# Mutating an antibody Fv against an LprI family protein

The starting design is an antibody Fv that sits on a largely helical surface of a lysozyme inhibitor LprI family protein from Methylobacterium.

Target sequence: MDDAEVGLAKAQDARQAKLDPNGRRNLDPAQKAWRRFRDLECQLETGYDAEHPDRNGSIMPMLIEECETAMTERRTRDLTDQLACPGGDMSCER

Starting design: VH: EVQLQQSGTVLARPGASVKMSCEASGYTYPFPAIHWVKQRPGQGLEWIGAIGTALGSTSYIQKFKGKAKLTAVTSTTSVYMELSSLTNEDSAVYYCTLADHHTHRDYWGQGTLVTVSA VL: EIVLTQSPVTLSVTPGDSVSLSCRASRDVGKLLHWFQQTSHESPRLLIKYASELASGIPSRFSGSGSGTDFTLSINSVETEDFGMYFCQQRYDLPYTFGGGTKLEIK

All structures and binding effects here are computed estimates that await experimental confirmation. Numbering is sequential along each chain. Binder residues are marked VH or VL, and unmarked residues belong to the target.

CDR-H2 gathers around helical Glu66, while CDR-H3 reaches Leu44, Gly47 and Met60. CDR-L3 meets loop residue Ser58 and neighboring Ile59. VL Leu32 and VL Tyr50 lie against Arg55, which forms a salt bridge with VL Glu53. Each variant is compared with the parent sequence, meaning the best design so far, and only improvements are carried forward.

## 1. VH Ser57Thr

VH Ser57, in CDR-H2, touches Met62 and hydrogen-bonds to Glu66 through its backbone and hydroxyl. The predicted effect of threonine on binding is neutral. It preserves these contacts, probably because it too offers a hydroxyl.

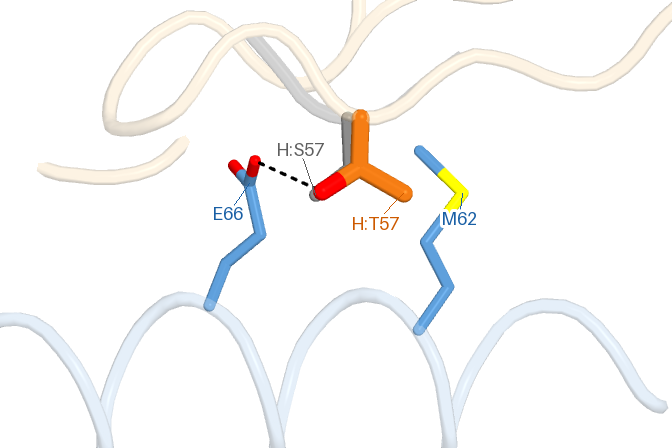
VH Ser57Thr, with the old side chain gray, the new one orange, and target Met62 and Glu66 blue. Throughout, dashed lines are the polar contacts of just the one model drawn; the text follows the consensus of the predictions, so the two can differ.

## 2. VH Phe31Ser and VL Leu94Gln

VH Phe31, in CDR-H1, has no consistent target contact, while VL Leu94, in CDR-L3, rests on Ser58 and Ile59. With both mutations, predicted association is strongly disfavored. No reliable binding arrangement emerges, and the two effects cannot be separated.

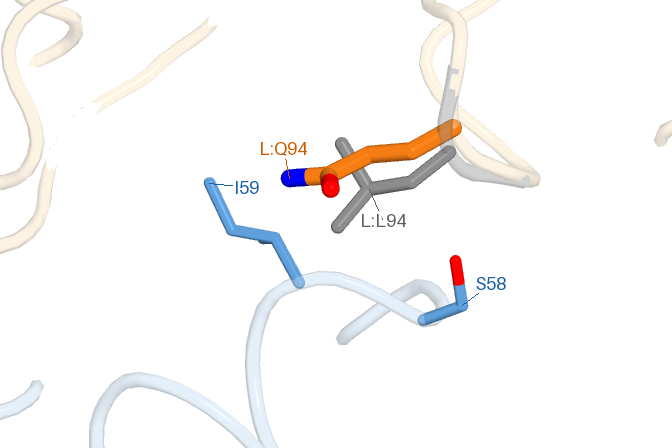
VL Leu94Gln overlaid on the earlier pose, with Ser58 and Ile59.

## 3. VL Leu32Ala

VL Leu32, in CDR-L1, leans on Arg55. Shortening it to alanine brings a computed gain in complex formation, and the variant becomes the parent sequence. The alanine only grazes Asp54, so the contacts do not explain the gain.

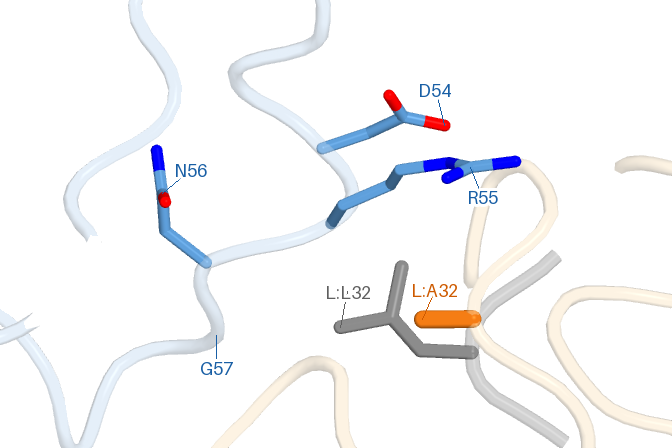
VL Leu32Ala beside Asp54, Arg55, Asn56 and Gly57.

## 4. VL Arg91Lys

VL Arg91, in CDR-L3, just brushes Gly57. The predicted affinity of the lysine variant comes out about even. Lysine keeps the positive charge and the marginal contact, and VL Tyr96 adds a hydrogen bond to the Ser58 backbone without evident benefit.

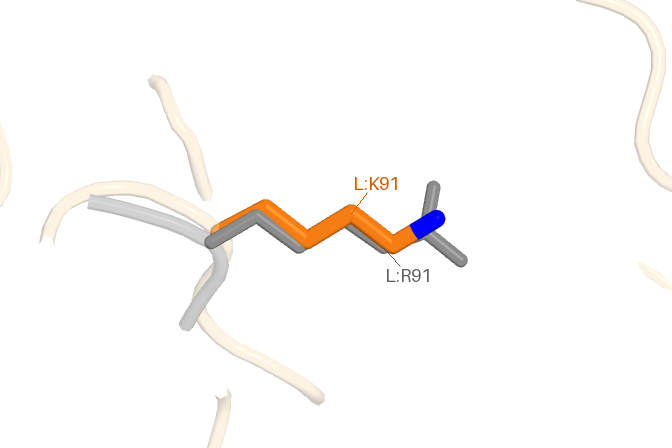
VL Arg91Lys, with no target residue close enough to draw.

## 5. VL Leu94Trp

VL Leu94 lies against Ser58 and Ile59, its backbone hydrogen-bonded to Ser58. With tryptophan, the Fv is expected to bind far less avidly. The complex can no longer be modelled with confidence, suggesting that the indole ring is too bulky here.

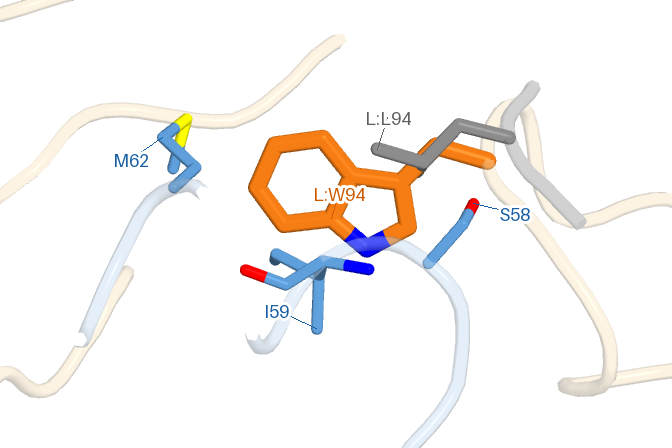
VL Leu94Trp overlaid on the earlier pose, with Ser58, Ile59 and Met62.

## 6. VH Tyr29Phe

VH Tyr29, in CDR-H1, makes glancing contact with Glu45. The predicted effect of removing its hydroxyl is a reduction in binding. Phenylalanine sits similarly, while VH Phe31 gains contact with Ala70 and VH Ala54 loses its packing against Glu66. These shifts offer no clear explanation.

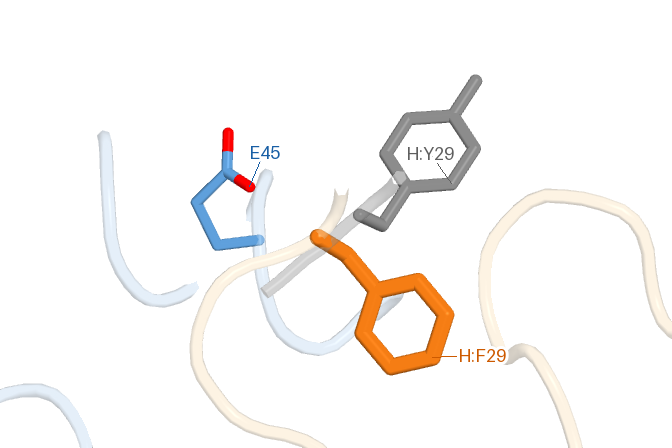
VH Tyr29Phe beside Glu45.

## 7. VL Asp93Glu

VL Asp93, in CDR-L3, hydrogen-bonds to Ser58. For the glutamate variant, modelled association is disfavored. That bond disappears, as does the backbone pairing of VL Tyr92 with Ser58, although contacts form elsewhere. Since the charge is unchanged, the extra length probably fits poorly.

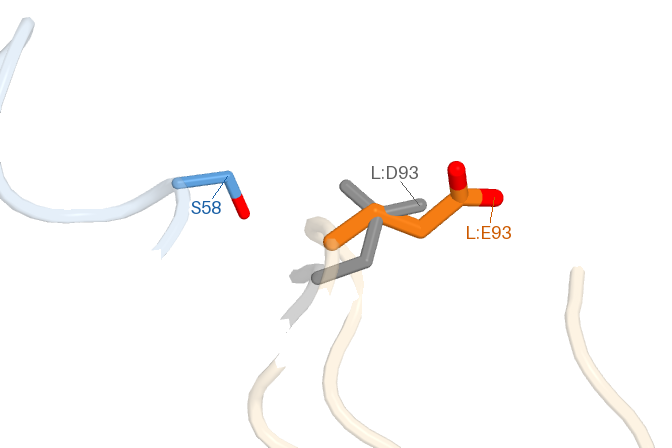
VL Asp93Glu beside Ser58.

## 8. VH Phe31Gly and VL Gly30Glu

VH Phe31 still lacks a stable contact, and VL Gly30, in CDR-L1, skims Asp54. The computed consequence of the pair is a large loss in complex formation, with no dependable pose. Glycine may loosen CDR-H1, or glutamate may repel Asp54, but neither is tested alone.

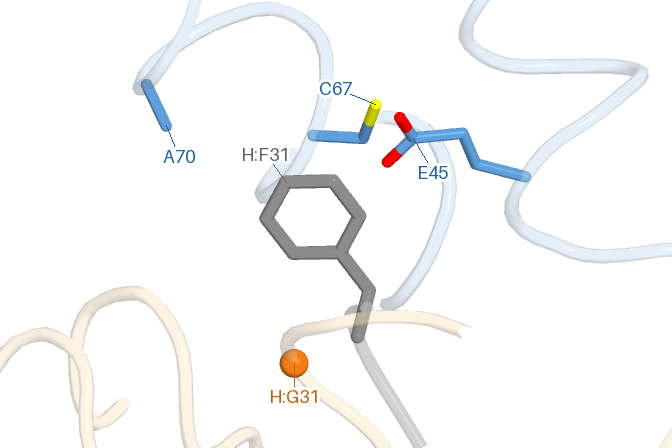
VH Phe31Gly with Glu45, Cys67 and Ala70.

## 9. VH Phe31Val and VL Tyr50Lys

These mutations replace VH Phe31, which has no settled partner, and VL Tyr50 of CDR-L2, which lies against Arg55. Predicted affinity comes out far behind, and the Fv's placement becomes uncertain. Lysine could repel Arg55, though losing the VH ring may also matter.

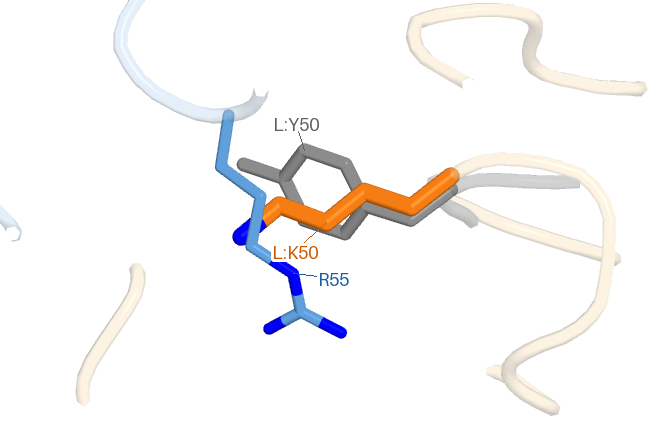
VL Tyr50Lys overlaid on the earlier pose, with Arg55.

## 10. VH Pro32Asn

VH Pro32, in CDR-H1, makes no lasting target contact. With asparagine, the Fv is expected to bind more avidly, and this variant becomes the parent sequence.

The asparagine scarcely reaches Leu63, but VH Phe31 now settles against Glu66 and Ala70, and VH His35 against Ile59. Proline restricts the backbone, so replacing it plausibly lets the loop seat its neighboring aromatic ring. The hydrogen bond from VL Asp93 to Ser58 is among the contacts lost, so that bond appears dispensable in this setting.

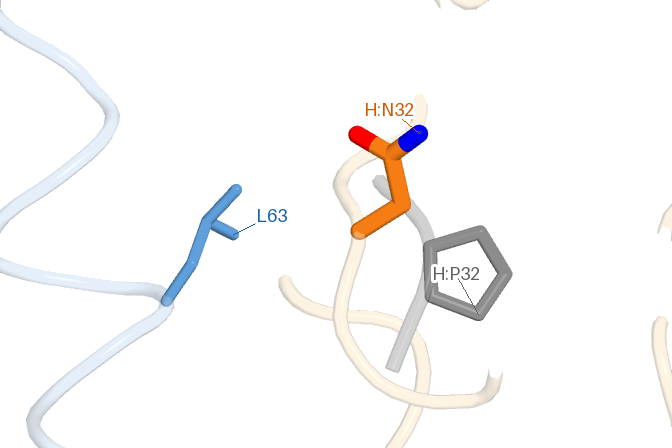
VH Pro32Asn beside Leu63.

## 11. VL Leu94Asn

VL Leu94 still contacts Ser58 and Ile59. The predicted effect of asparagine on binding is neutral. Its amide hydrogen-bonds to Ser58, while its packing against Ile59 and some neighboring hydrogen bonds are lost. The exchanges seem to cancel.

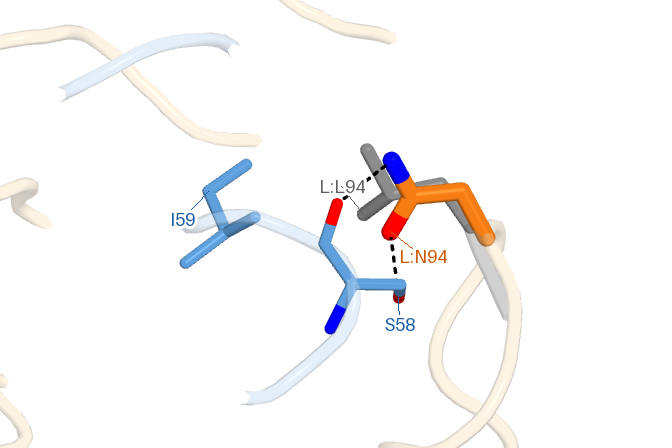
VL Leu94Asn beside Ser58 and Ile59.

## 12. VH Leu55Phe

VH Leu55, in CDR-H2, covers Glu66 and Thr69, with a backbone hydrogen bond to Glu66. With phenylalanine, predicted association is disfavored. The ring retains these contacts and extends to Ala70 and Glu73. The wider footprint does not explain the loss, though a rigid ring may suit this helix less well than leucine.

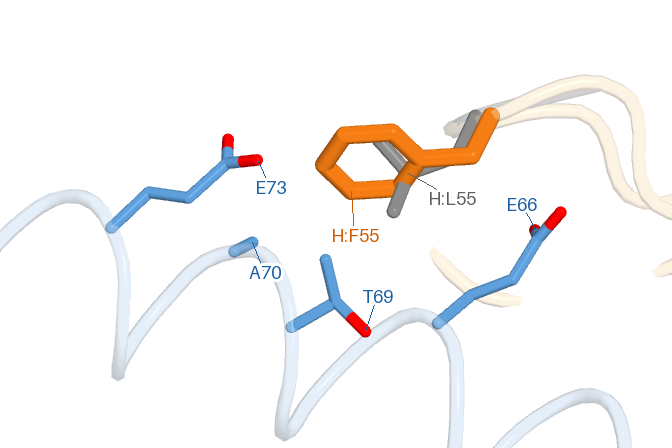
VH Leu55Phe with Glu66, Thr69, Ala70 and Glu73.

## 13. VH Ser57Gly

VH Ser57 touches Met62 and offers its hydroxyl to Glu66. Glycine brings a computed loss in complex formation. It keeps only the backbone bond to Glu66, and VH Ala54 loses its own. Together with the tolerance of threonine, this suggests that the hydroxyl helps hold the carboxylate.

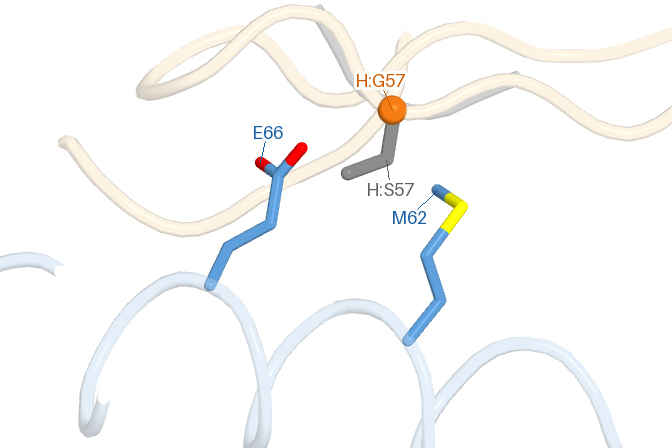
VH Ser57Gly beside Met62 and Glu66.

## 14. VH Ala54Thr and VL Leu94Ala

The backbone of VH Ala54, in CDR-H2, bonds to Glu66, and VL Leu94 meets Ser58 and Ile59. The double variant's predicted affinity comes out about even. Threonine only brushes Glu66, while alanine keeps the backbone bond to Ser58 and the contact with Ile59. Both appear tolerated, although opposing effects could be hidden.

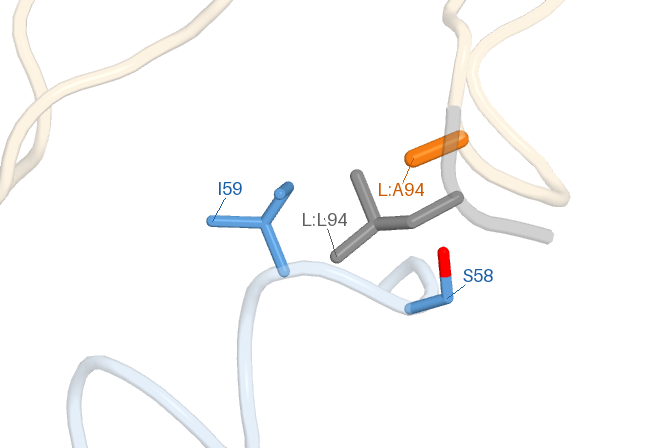
VL Leu94Ala beside Ser58 and Ile59.

## 15. VH Phe31Pro

In the current parent sequence, VH Phe31 nestles among Glu45, Glu66, Cys67 and Ala70. With proline, the Fv is expected to bind less avidly. Proline makes no persistent contact, which supports a packing role for the ring, although backbone restriction may contribute.

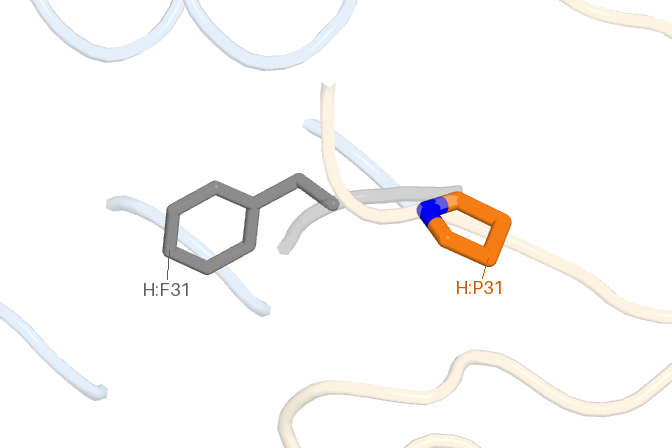
VH Phe31Pro, with the old binder overlaid on the new pose and no target residue close enough to draw.

## 16. VL Ala32Leu and VL Tyr96Glu

VL Ala32 grazes Asp54, while VL Tyr96, in CDR-L3, rests on Ile59 and hydrogen-bonds to its backbone. The predicted effect of restoring leucine and introducing glutamate is an improvement, and both enter the parent sequence.

Leucine lies against Arg55 and Gly57. Glutamate hydrogen-bonds to Ser58, which gains a bond to the VL Arg91 backbone and loses one to VL Leu94. A carboxylate is a good acceptor for a serine hydroxyl, which may help, but neither mutation is isolated in this background.

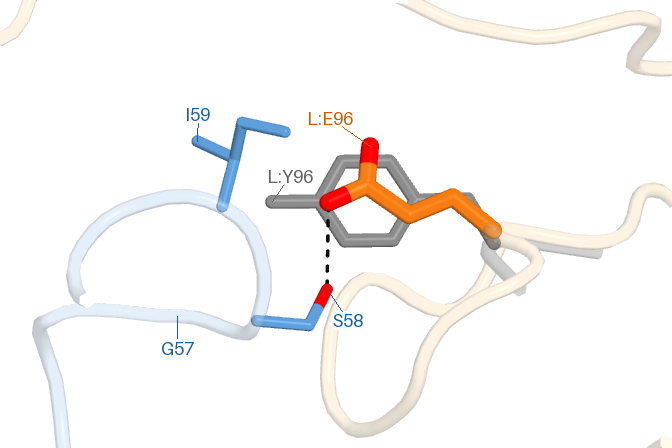
VL Tyr96Glu with Gly57, Ser58 and Ile59.

## 17. VH Gly56Arg and VH His102Leu

VH Gly56, in CDR-H2, bonds to Glu66 through its backbone. VH His102, in CDR-H3, touches Gly47 and hydrogen-bonds to the Glu45 backbone. With both mutations, modelled association is disfavored. Arginine preserves the Glu66 bond, whereas leucine merely skims Leu44, Thr46 and Gly47. The lost histidine bond is a plausible cause, but replacing glycine could also strain CDR-H2.

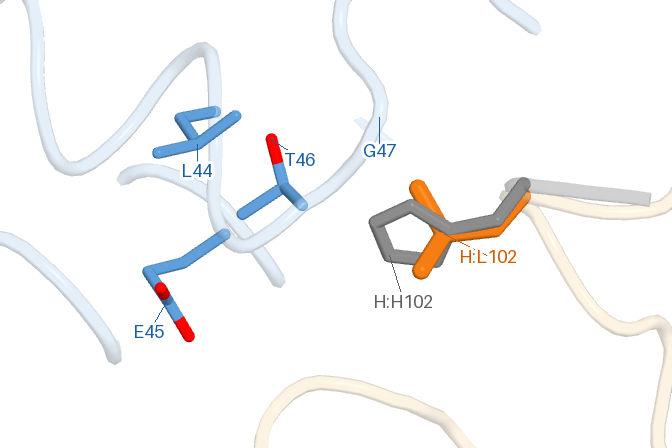
VH His102Leu with Leu44, Glu45, Thr46 and Gly47.

## The resulting design

Variant 16 is the best overall and is predicted to bind far better than the starting design, with a confidently modelled interface. Because VL Leu32 is restored, its only net mutations are VH Pro32Asn and VL Tyr96Glu.

Final design: VH: EVQLQQSGTVLARPGASVKMSCEASGYTYPFNAIHWVKQRPGQGLEWIGAIGTALGSTSYIQKFKGKAKLTAVTSTTSVYMELSSLTNEDSAVYYCTLADHHTHRDYWGQGTLVTVSA VL: EIVLTQSPVTLSVTPGDSVSLSCRASRDVGKLLHWFQQTSHESPRLLIKYASELASGIPSRFSGSGSGTDFTLSINSVETEDFGMYFCQQRYDLPETFGGGTKLEIK

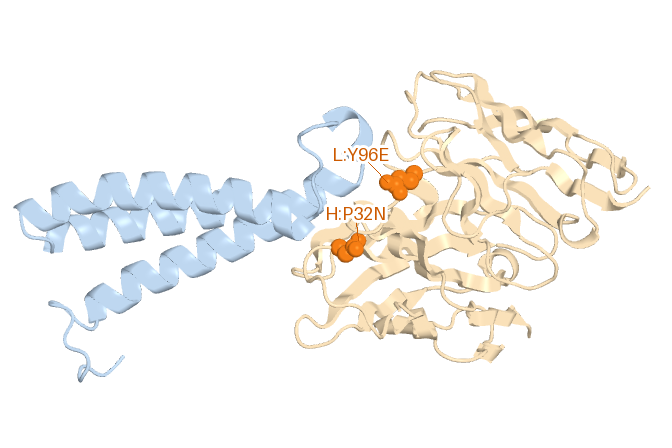
The final complex, with the target pale blue, the binder pale orange and side chains that differ from the start as orange spheres.

## What this target wants from a binder

Around Glu66, the predictions favor backbone hydrogen bonds from VH positions 54 to 57, a small hydroxyl side chain at VH 57, and leucine over phenylalanine at VH 55. In CDR-H1 they favor VH Tyr29, VH Phe31 against the helix, and asparagine over proline at VH 32. VH His102 supplies a polar contact to the target backbone, though its value is not isolated.

Around Ser58, they favor aspartate over glutamate at VL 93, and VL Glu96 paired with VL Leu32. That leucine meets Arg55 alongside aromatic VL Tyr50 and acidic VL Glu53. VL 94 accepts leucine, asparagine or, in a paired mutation, alanine.

The predictions argue against tryptophan at VL 94, glycine at VH 57 and replacing VH Phe31. More tentatively, they discourage placing like charges beside Asp54 or Arg55.